# Fitting a minibinder to papillomavirus E6, swap by swap

A phenylalanine sits on a loop of protein E6 from Dyoiotapapillomavirus 2, offering its ring to a binder. Nearby lie a partly hydrophobic helix and several arginines.

The target: MAWRYEKLPCIFCKCPLNKVDAHYFHEGDYRCVKRENQWHAVCRPCILAVCKLERDLWEDLLRYSGDDVERISGRRLEDINVRCKICGGGVTDSEKQYNKLTKKPFYFYRRRWRTRCYDCKRAGNAGQ

The starting 83-residue minibinder: NLDDLEDALKVILKPLKGDKEAEKLFKELIKVKKDKKKASKVVKKFFKKYGSKLSKEEKVILNILIDDGLGSYDDYIDEIFGN

Predicted starting complex, target first:
Amino acid sequence: MAWRYEKLPCIFCKCPLNKVDAHYFHEGDYRCVKRENQWHAVCRPCILAVCKLERDLWEDLLRYSGDDVERISGRRLEDINVRCKICGGGVTDSEKQYNKLTKKPFYFYRRRWRTRCYDCKRAGNAGQ
Amino acid sequence: NLDDLEDALKVILKPLKGDKEAEKLFKELIKVKKDKKKASKVVKKFFKKYGSKLSKEEKVILNILIDDGLGSYDDYIDEIFGN
């Protein structure tokens, strides 16, 4: 499964994905990008840098509960594509429910809902 | 849009804040940003002098933002996240 992405070029740096990159790309449920009749993925360092840039530029002070996410979007949390604010990985239904029930914040910037995935959750720092 | 590009450049160049030569090159880049050939030359000068202070990934993102603006960047992100 992850081996499918090994050696694909990163869309940002053009370097071929190594085995670790391919593992994270697979586990994070990212989509490939086709440009110039070539499929690209994203390597781990580049997606982390992109997520940091997104936070630094566009994250505001607003924080949302899981209930807020559902009310604002008009959809159930399980039906909403939520991405990790740290790594961009797809947040699973279990992670969304855990964050909702434990009152961890959700974020909205750059047209996407975000929260922390299990791997990127660190210290209950609600503002971060 | 040009305001978002300038803001992104400020974030990427934050480690160089206070360096007067870096600030001079940044002002030059803003002056010539409409001319892609001139902007590319200024970017090359900047990376030659200050590239060691930026990560490889920061340099790549900077080049994409300068060359194509946020349009291509947004498209890549939207596709990667399954928009």
């Amino acid at each position: 499964m992850a081996w499918r992405y090994e050696k694909l070029p990163c869309i940002f740096c053009k370097c071929p994905l190594n085995k670790v990159d391919a593992h994270y790309f697979h586990e994070g449920d990212y989509r490939c990008v086709k440009r110039e009749n070539q499929w690209h993925a994203v390597c781990r360092p580049c997606i982390l840098a992109v997520c940091k840039l997104e936070r630094d530029l566009w994250e505001d002070l607003l924080r949302y509960s899981g209930d807020d996410v559902e009310r604002i979007s008009g959809r159930r949390l399980e039906d909403i594509n939520v991405r990790c604010k740290i790594c961009g990985g797809g947040v699973t239904d279990s992670e969304k429910q855990y964050n909702k029930l434990t009152k961890k914040p959700f974020y909205f910037y750059r047209r996407r809902w975000r929260t922390r995935c299990y791997d990127c959750k660190r210290a209950g720092n609600a503002g971060q | 849009n040009l305001d978002d590009l300038e803001d992104a450049l400020k974030v990427i160049l934050k480690p160089l804040k206070g360096d007067k030569e870096a600030e001079k090159l940044f002002k030059e880049l803003i002056k010539v940003k409409k001319d892609k050939k001139k902007a590319s030359k200024v970017v090359k000068k900047f990376f030659k002098k200050y590239g060691s202070k930026l990560s490889k990934e920061e340099k790549v993102i900077l080049n994409i933002l300068i060359d194509d603006g946020l349009g291509s960047y947004d498209d890549y992100i939207d596709e990667i996240f399954g928009n």

Every structure and binding effect here comes from computation, with nothing measured in a lab.

In the starting model, binder helices 4 and 5 gather around that ring, target Phe12, while helix 1 leans on target Leu53, Asp56 and Leu57. Each trial alters the parent sequence, the best binder so far. Swapped residues always belong to the binder, and the partners they touch belong to the target.

## Trial 1: Y73K and D74E

On helix 5, Tyr73 rests against target Val50 and Leu53 and hydrogen-bonds to Glu54, while Asp74 pairs with Arg110. Our model estimates that the swaps diminish binding. Neither new residue holds a steady contact and the binder shifts, suggesting a lost anchor.

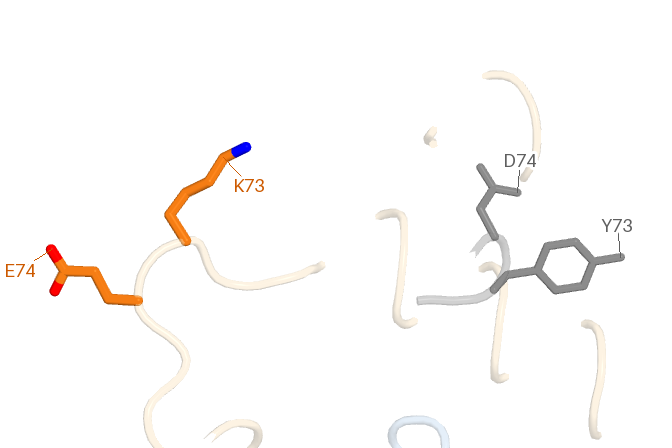
Y73K and D74E, with the old binder laid onto the new pose, old side chains gray and new ones orange; target residues, blue elsewhere, are too distant to draw. Throughout, dashed lines are the polar contacts of just the one model drawn; the discussion ignores those that don't recur across predictions.

## Trial 2: G69K and I80D

Gly69, in a loop, has no steady partner. Ile80, on helix 5, nestles among target Phe12, Tyr30 and Val42. The predicted outcome is a large loss, and the binder cannot be placed reliably. Burying a charge among hydrophobic neighbors is a likely cause.

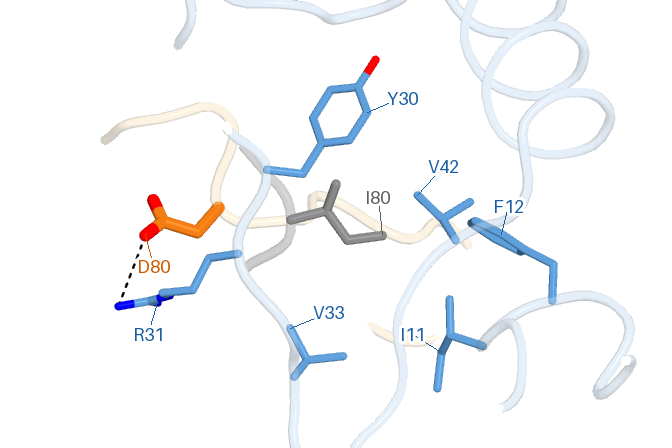
I80D with target Phe12, Tyr30, Arg31 and Val42.

## Trial 3: D7A, D75S and D78S

Asp7 on helix 1 grazes target Leu57. On helix 5, Asp75 brushes Arg35, and Asp78 forms salt bridges with Arg111 and Arg112. The computed verdict is beneficial, and all three swaps enter the parent sequence. Ser75 hydrogen-bonds to Arg35, Ser78 gives up the bridges and Ala7 stays peripheral. The new bond may help, though no swap is tested alone.

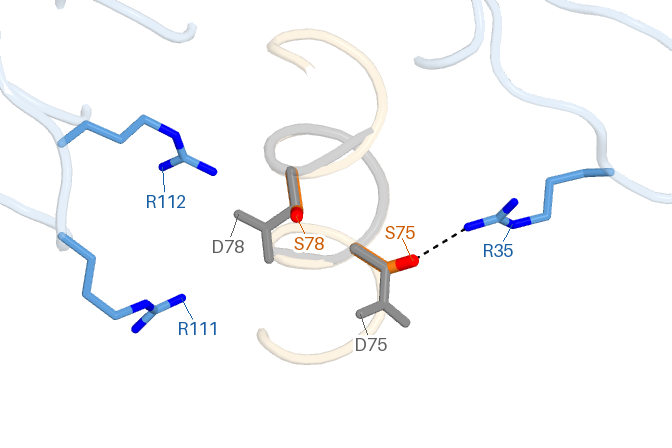
D78S and D75S with target Arg35, Arg111 and Arg112.

## Trial 4: P15K and E58Y

Neither Pro15 on helix 1 nor Glu58 on helix 4 steadily touches E6. When these swaps are introduced, predicted binding is essentially unchanged, so neither is kept. Tyr58 lies against target Lys52 and Leu53, and both new residues bond with Asp56. Repulsion between binder Lys15 and target Lys52 may offset those gains.

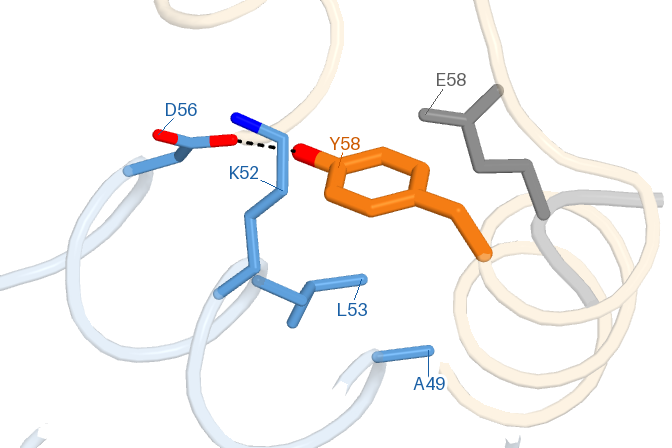
E58Y with target Ala49, Lys52, Leu53 and Asp56.

## Trial 5: A8L and I77V

Ala8 on helix 1 skims target Leu53 and Leu57, while Ile77 on helix 5 presses on Phe12 and Val50. Evaluated in the model, the pair hurts binding. Leu8 reaches Leu57, but the shorter Val77 hardly meets its neighbors, probably leaving a gap.

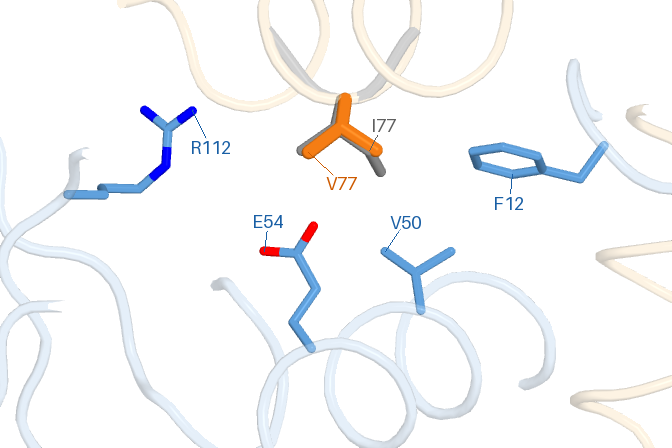
I77V with target Phe12, Val50, Glu54 and Arg112.

## Trial 6: E79D and F81L

Late in helix 5, Glu79 touches target Val33 and pairs with Arg35. Phe81 sits among Tyr30, Ile47, Arg83, Gly88 and Arg112. Our model estimates that the swaps boost binding, and both join the parent sequence. Asp79 keeps its partners and Leu81 loses only Ile47, so the contacts don't readily explain the gain.

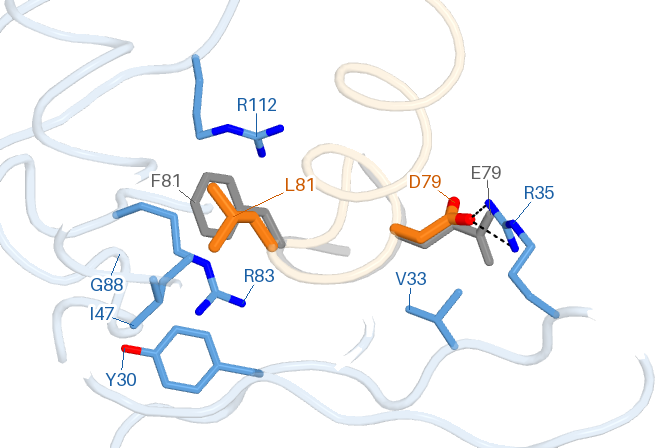
F81L and E79D with target Tyr30, Val33, Arg35, Ile47 and Arg83.

## Trial 7: Y73L and L81G

Tyr73 now touches target Phe12, Leu53 and Glu54, and Leu81 fills the pocket beside Tyr30. The expected result is a large loss of binding, with no dependable pose. Leucine lacks tyrosine's hydroxyl and glycine has no side chain, so two anchors probably weaken together.

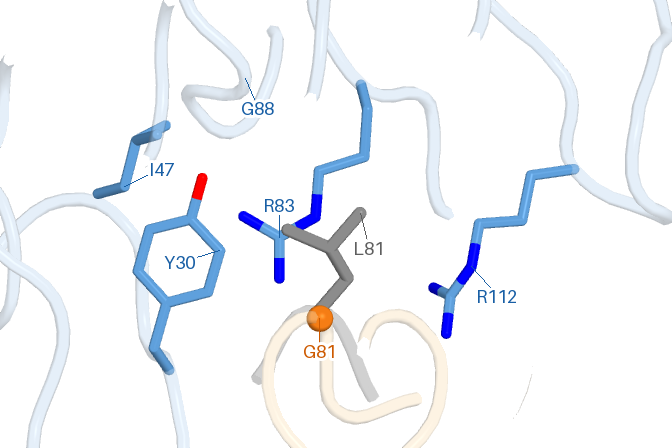
L81G with target Tyr30, Arg83, Gly88 and Arg112.

## Trial 8: V60I and I77K

Val60 on helix 4 meets target Phe12 and Cys13, while Ile77 lies against Val50 and Glu54. The model's verdict is strongly detrimental, and no clear placement emerges. Lysine's charge may be poorly tolerated beside Val50, though crowding from Ile60 could contribute.

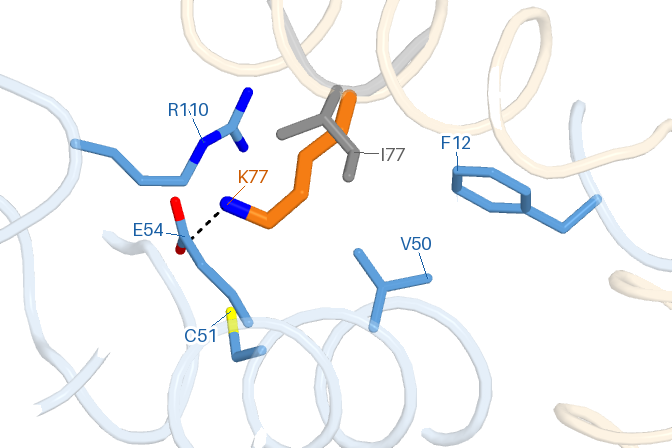
I77K with target Phe12, Val50, Glu54 and Arg110.

## Trial 9: A8V, D79L and L81F

Ala8 grazes target Leu57, Asp79 pairs with Arg35, and Leu81 occupies the Tyr30 pocket. With these swaps in the parent sequence, predicted binding is greatly weakened. Val8 meets Leu57 and Phe81 regains Ile47, but Leu79 cannot form the salt bridge, a plausible cost.

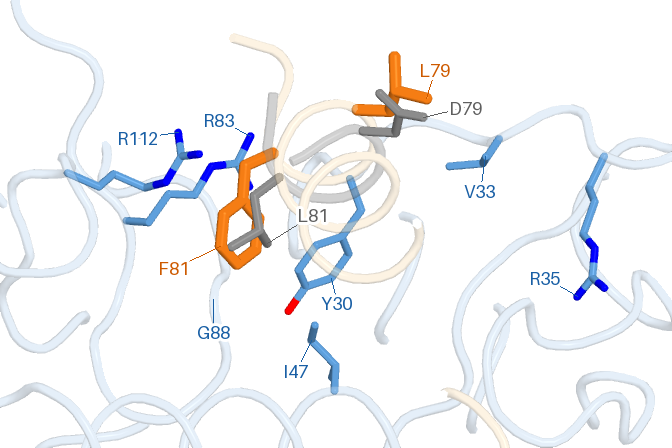
L81F and D79L with target Tyr30, Val33, Arg35 and Ile47.

## Trial 10: Y73F and I80D

Tyr73 hydrogen-bonds to target Glu54, and Ile80 is surrounded by Ile11, Tyr30, Val33 and Val42. In the model, the pair badly hurts binding and leaves the pose uncertain. This echoes trial 2, again implicating a buried aspartate, although the missing hydroxyl may also matter.

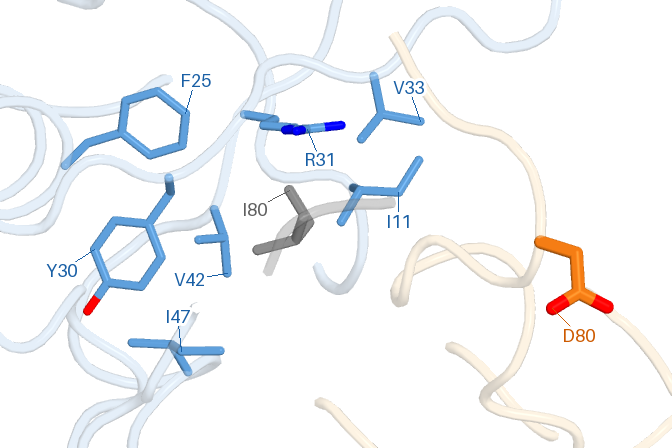
I80D, laid onto the earlier design's pose, with target Ile11, Tyr30, Val33 and Val42.

## Trial 11: I61Q and D79H

Ile61 on helix 4 covers target Ala49 and Val50, while Asp79 pairs with Arg35. Our model estimates that the swaps sharply diminish binding. Gln61 loses contact, His79 trades the salt bridge for a hydrogen bond to the Cys32 backbone, and the binder moves. Losing both hydrophobic packing and charge pairing probably unseats it.

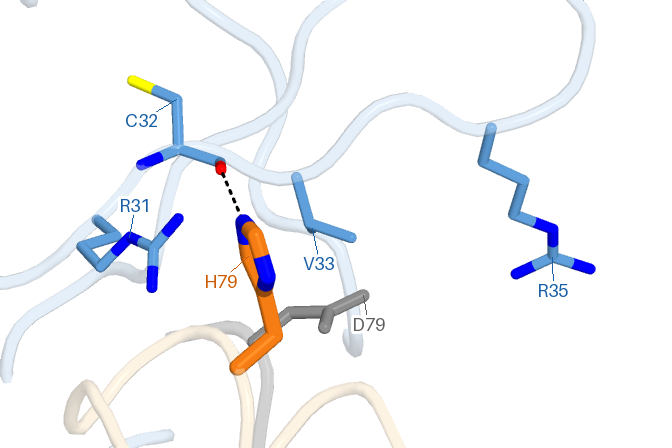
D79H with target Arg31, Cys32, Val33 and Arg35.

## Trial 12: V11I, I77M and L81F

Val11 on helix 1 touches target Leu53, Asp56 and Leu57. Ile77 meets Val50, and Leu81 sits by Tyr30. The predicted outcome is a loss. Binder Ile11 lets go of Leu53, while Met77 adds Phe12 and Phe81 adds Ile47. These side chains may fit less comfortably despite their reach.

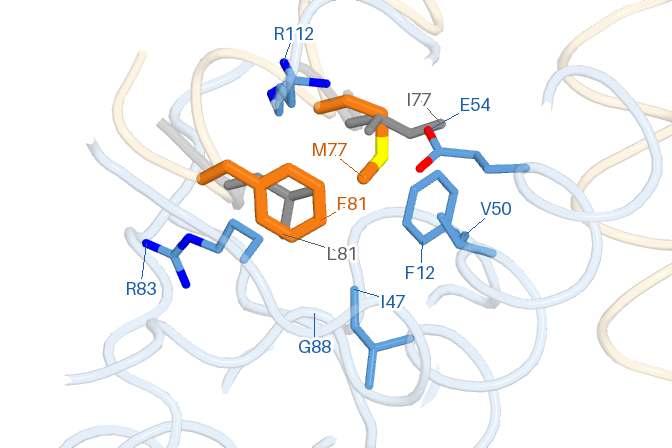
L81F and I77M with target Phe12, Ile47, Val50 and Arg112.

## Trial 13: E57D, Y73L and I77M

Glu57 on helix 4 lies along target Pro45, Cys46 and Ala49. Tyr73 bonds to Glu54, and Ile77 touches Val50. The computed verdict is strongly detrimental. Asp57 retains only Ala49, and although Leu73 and Met77 both meet Phe12 and Val50, the Glu54 hydrogen bond is gone. Hydrophobic contact apparently cannot cover those losses.

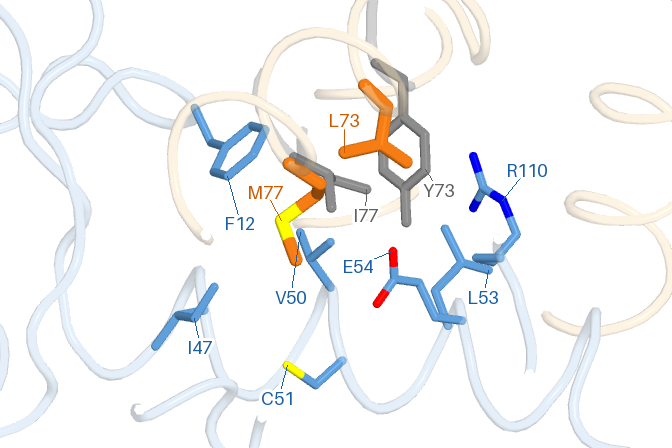
I77M and Y73L with target Phe12, Ile47, Val50 and Glu54.

## Trial 14: V11Y and N83L

Val11 rests on the target helix around Leu53, and the backbone of the binder's terminal Asn83 bonds to Arg112. Once the swaps are made, modelled binding is much weaker, with no trustworthy pose. Tyrosine may be too bulky for valine's space, though N83L could share the blame.

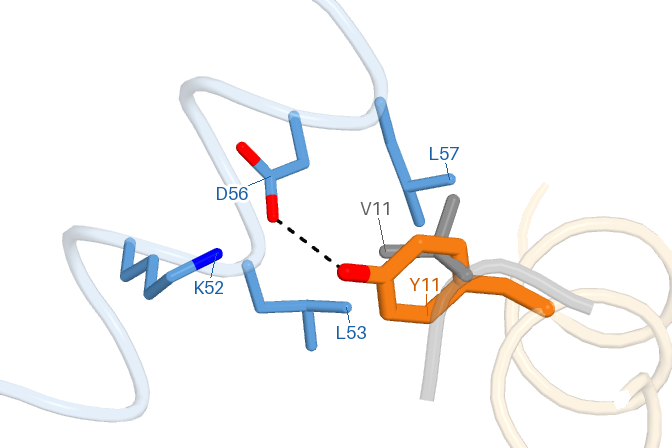
V11Y with target Lys52, Leu53, Asp56 and Leu57.

## Trial 15: I12F, Y73F and Y76L

Ile12 on helix 1 brushes target Leu53. On helix 5, Tyr73 bonds to Glu54 and Tyr76 spans target Ile11, Phe12 and Arg35. Evaluated computationally, the trio hurts binding. The binder's new Phe12 finds no steady partner, Phe73 loses the hydrogen bond, and Leu76 keeps only Ile11. Either tyrosine could be missed.

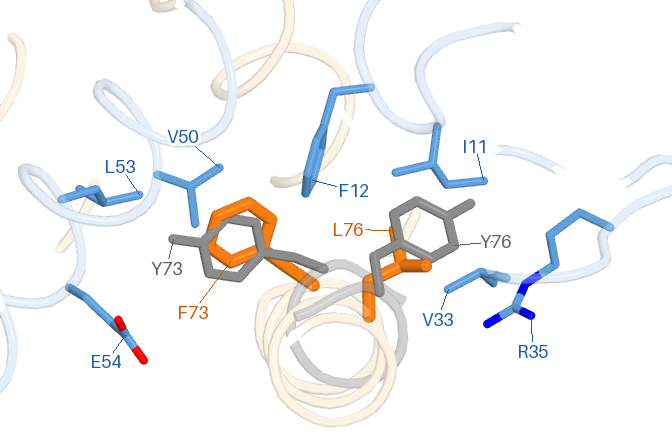
Y73F and Y76L with target Ile11, Phe12, Arg35 and Glu54.

## Trial 16: E58Y and D79E

Glu58 has no steady partner, while Asp79 meets target Val33 and Arg35. Our model estimates that the swaps boost binding, and both enter the parent sequence. Tyr58 covers Ala49 and Leu53, and Glu79 preserves the salt bridge. The added packing may help, but E58Y brings no net gain alongside P15K in trial 4, so context seems to matter.

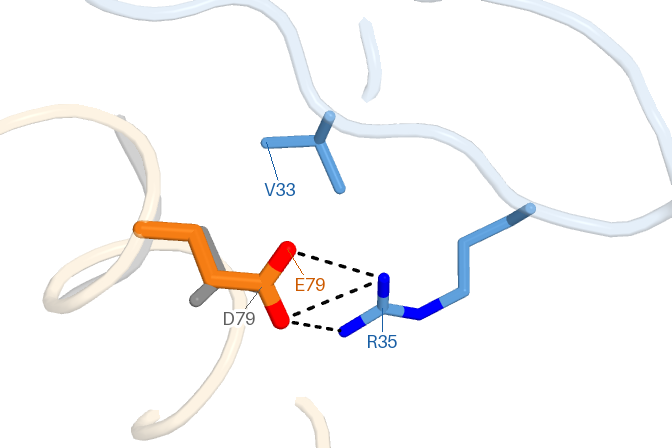
D79E with target Val33 and Arg35.

## Trial 17: S78G and L81F

Ser78 only skims target Arg112, and Leu81 fills the Tyr30 pocket. The predicted outcome is a large loss. Gly78 remains marginal, while Phe81 reaches Ile47 but drops a backbone hydrogen bond to target Asn81. These modest changes explain little; flexible glycine may destabilize helix 5.

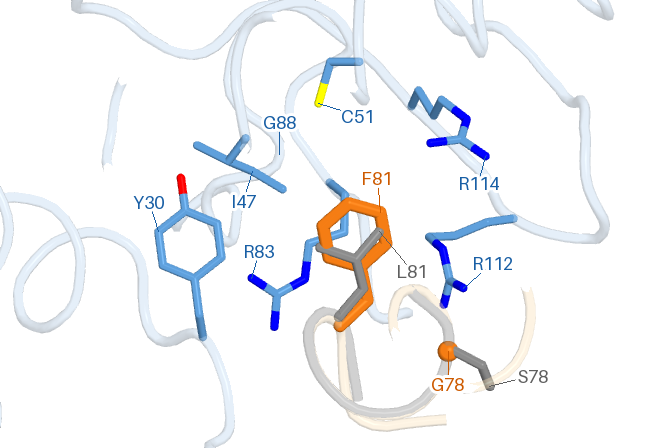
L81F and S78G with target Tyr30, Ile47, Arg83 and Arg112.

## Trial 18: I77T and L81F

Ile77 rests on target Val50, with Leu81 in the neighboring pocket. The model's verdict is strongly detrimental. Thr77 leaves Val50 and hydrogen-bonds to Arg110, while Phe81 extends to Ile47 and Val50. A small polar residue seems a poor substitute for isoleucine here.

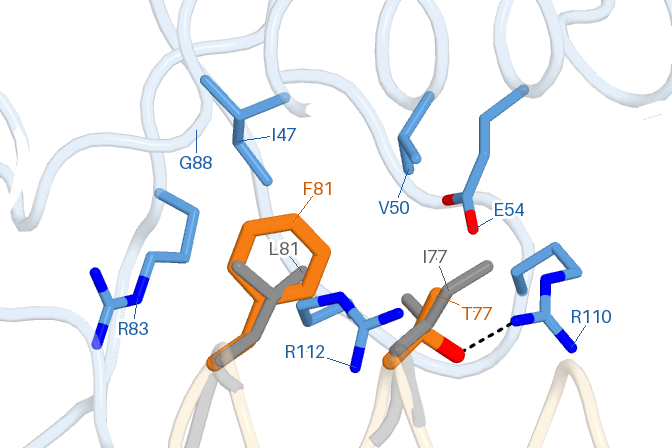
L81F and I77T with target Ile47, Val50, Arg110 and Arg112.

## What E6 wants from a binder

The best design comes from trial 16. It carries D7A, E58Y, D75S, D78S and F81L, and is predicted to bind far better than the start.

Its sequence: NLDDLEAALKVILKPLKGDKEAEKLFKELIKVKKDKKKASKVVKKFFKKYGSKLSKEYKVILNILIDDGLGSYDSYISEILGN

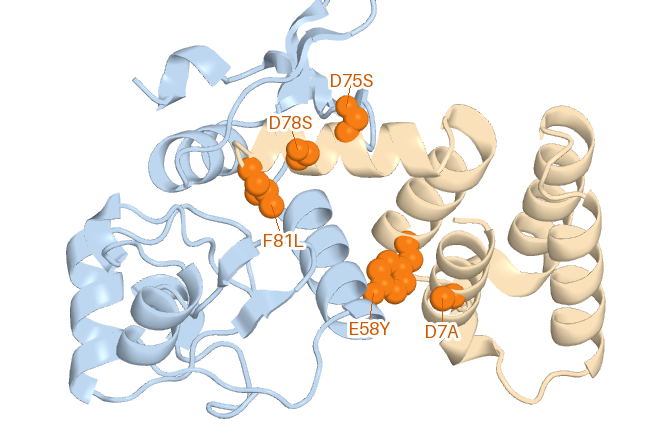
The final complex, with the target pale blue, the binder pale orange and side chains that differ from the start as orange spheres.

The predictions favor a hydrophobic face on binder helix 5: Ile77 against target Val50, Ile80 among Phe12, Tyr30, Val33 and Val42, and Leu81 in the pocket of Tyr30, Arg83, Gly88 and Arg112. Backbone hydrogen bonds from binder positions 80 to 82 accompany this packing. Beside it, the model prefers Tyr73 bonded to target Glu54, Tyr76 over Phe12, and an acid at 79 paired with Arg35, which binder Ser75 also reaches.

Along the target helix, the favored binder offers a compact Val11, a long Glu57, a hydrophobic Ile61 and possibly a useful ring at 58.

Because the swaps come in groups, individual effects remain inferences. Still, the predictions argue against charge at binder position 80, polar residues at 61 or 77, a bulky ring at 11 and glycine in helix 5. Every variant restoring Phe81 also fares worse despite that ring's extra reach, so touching more of E6 does not by itself improve predicted binding.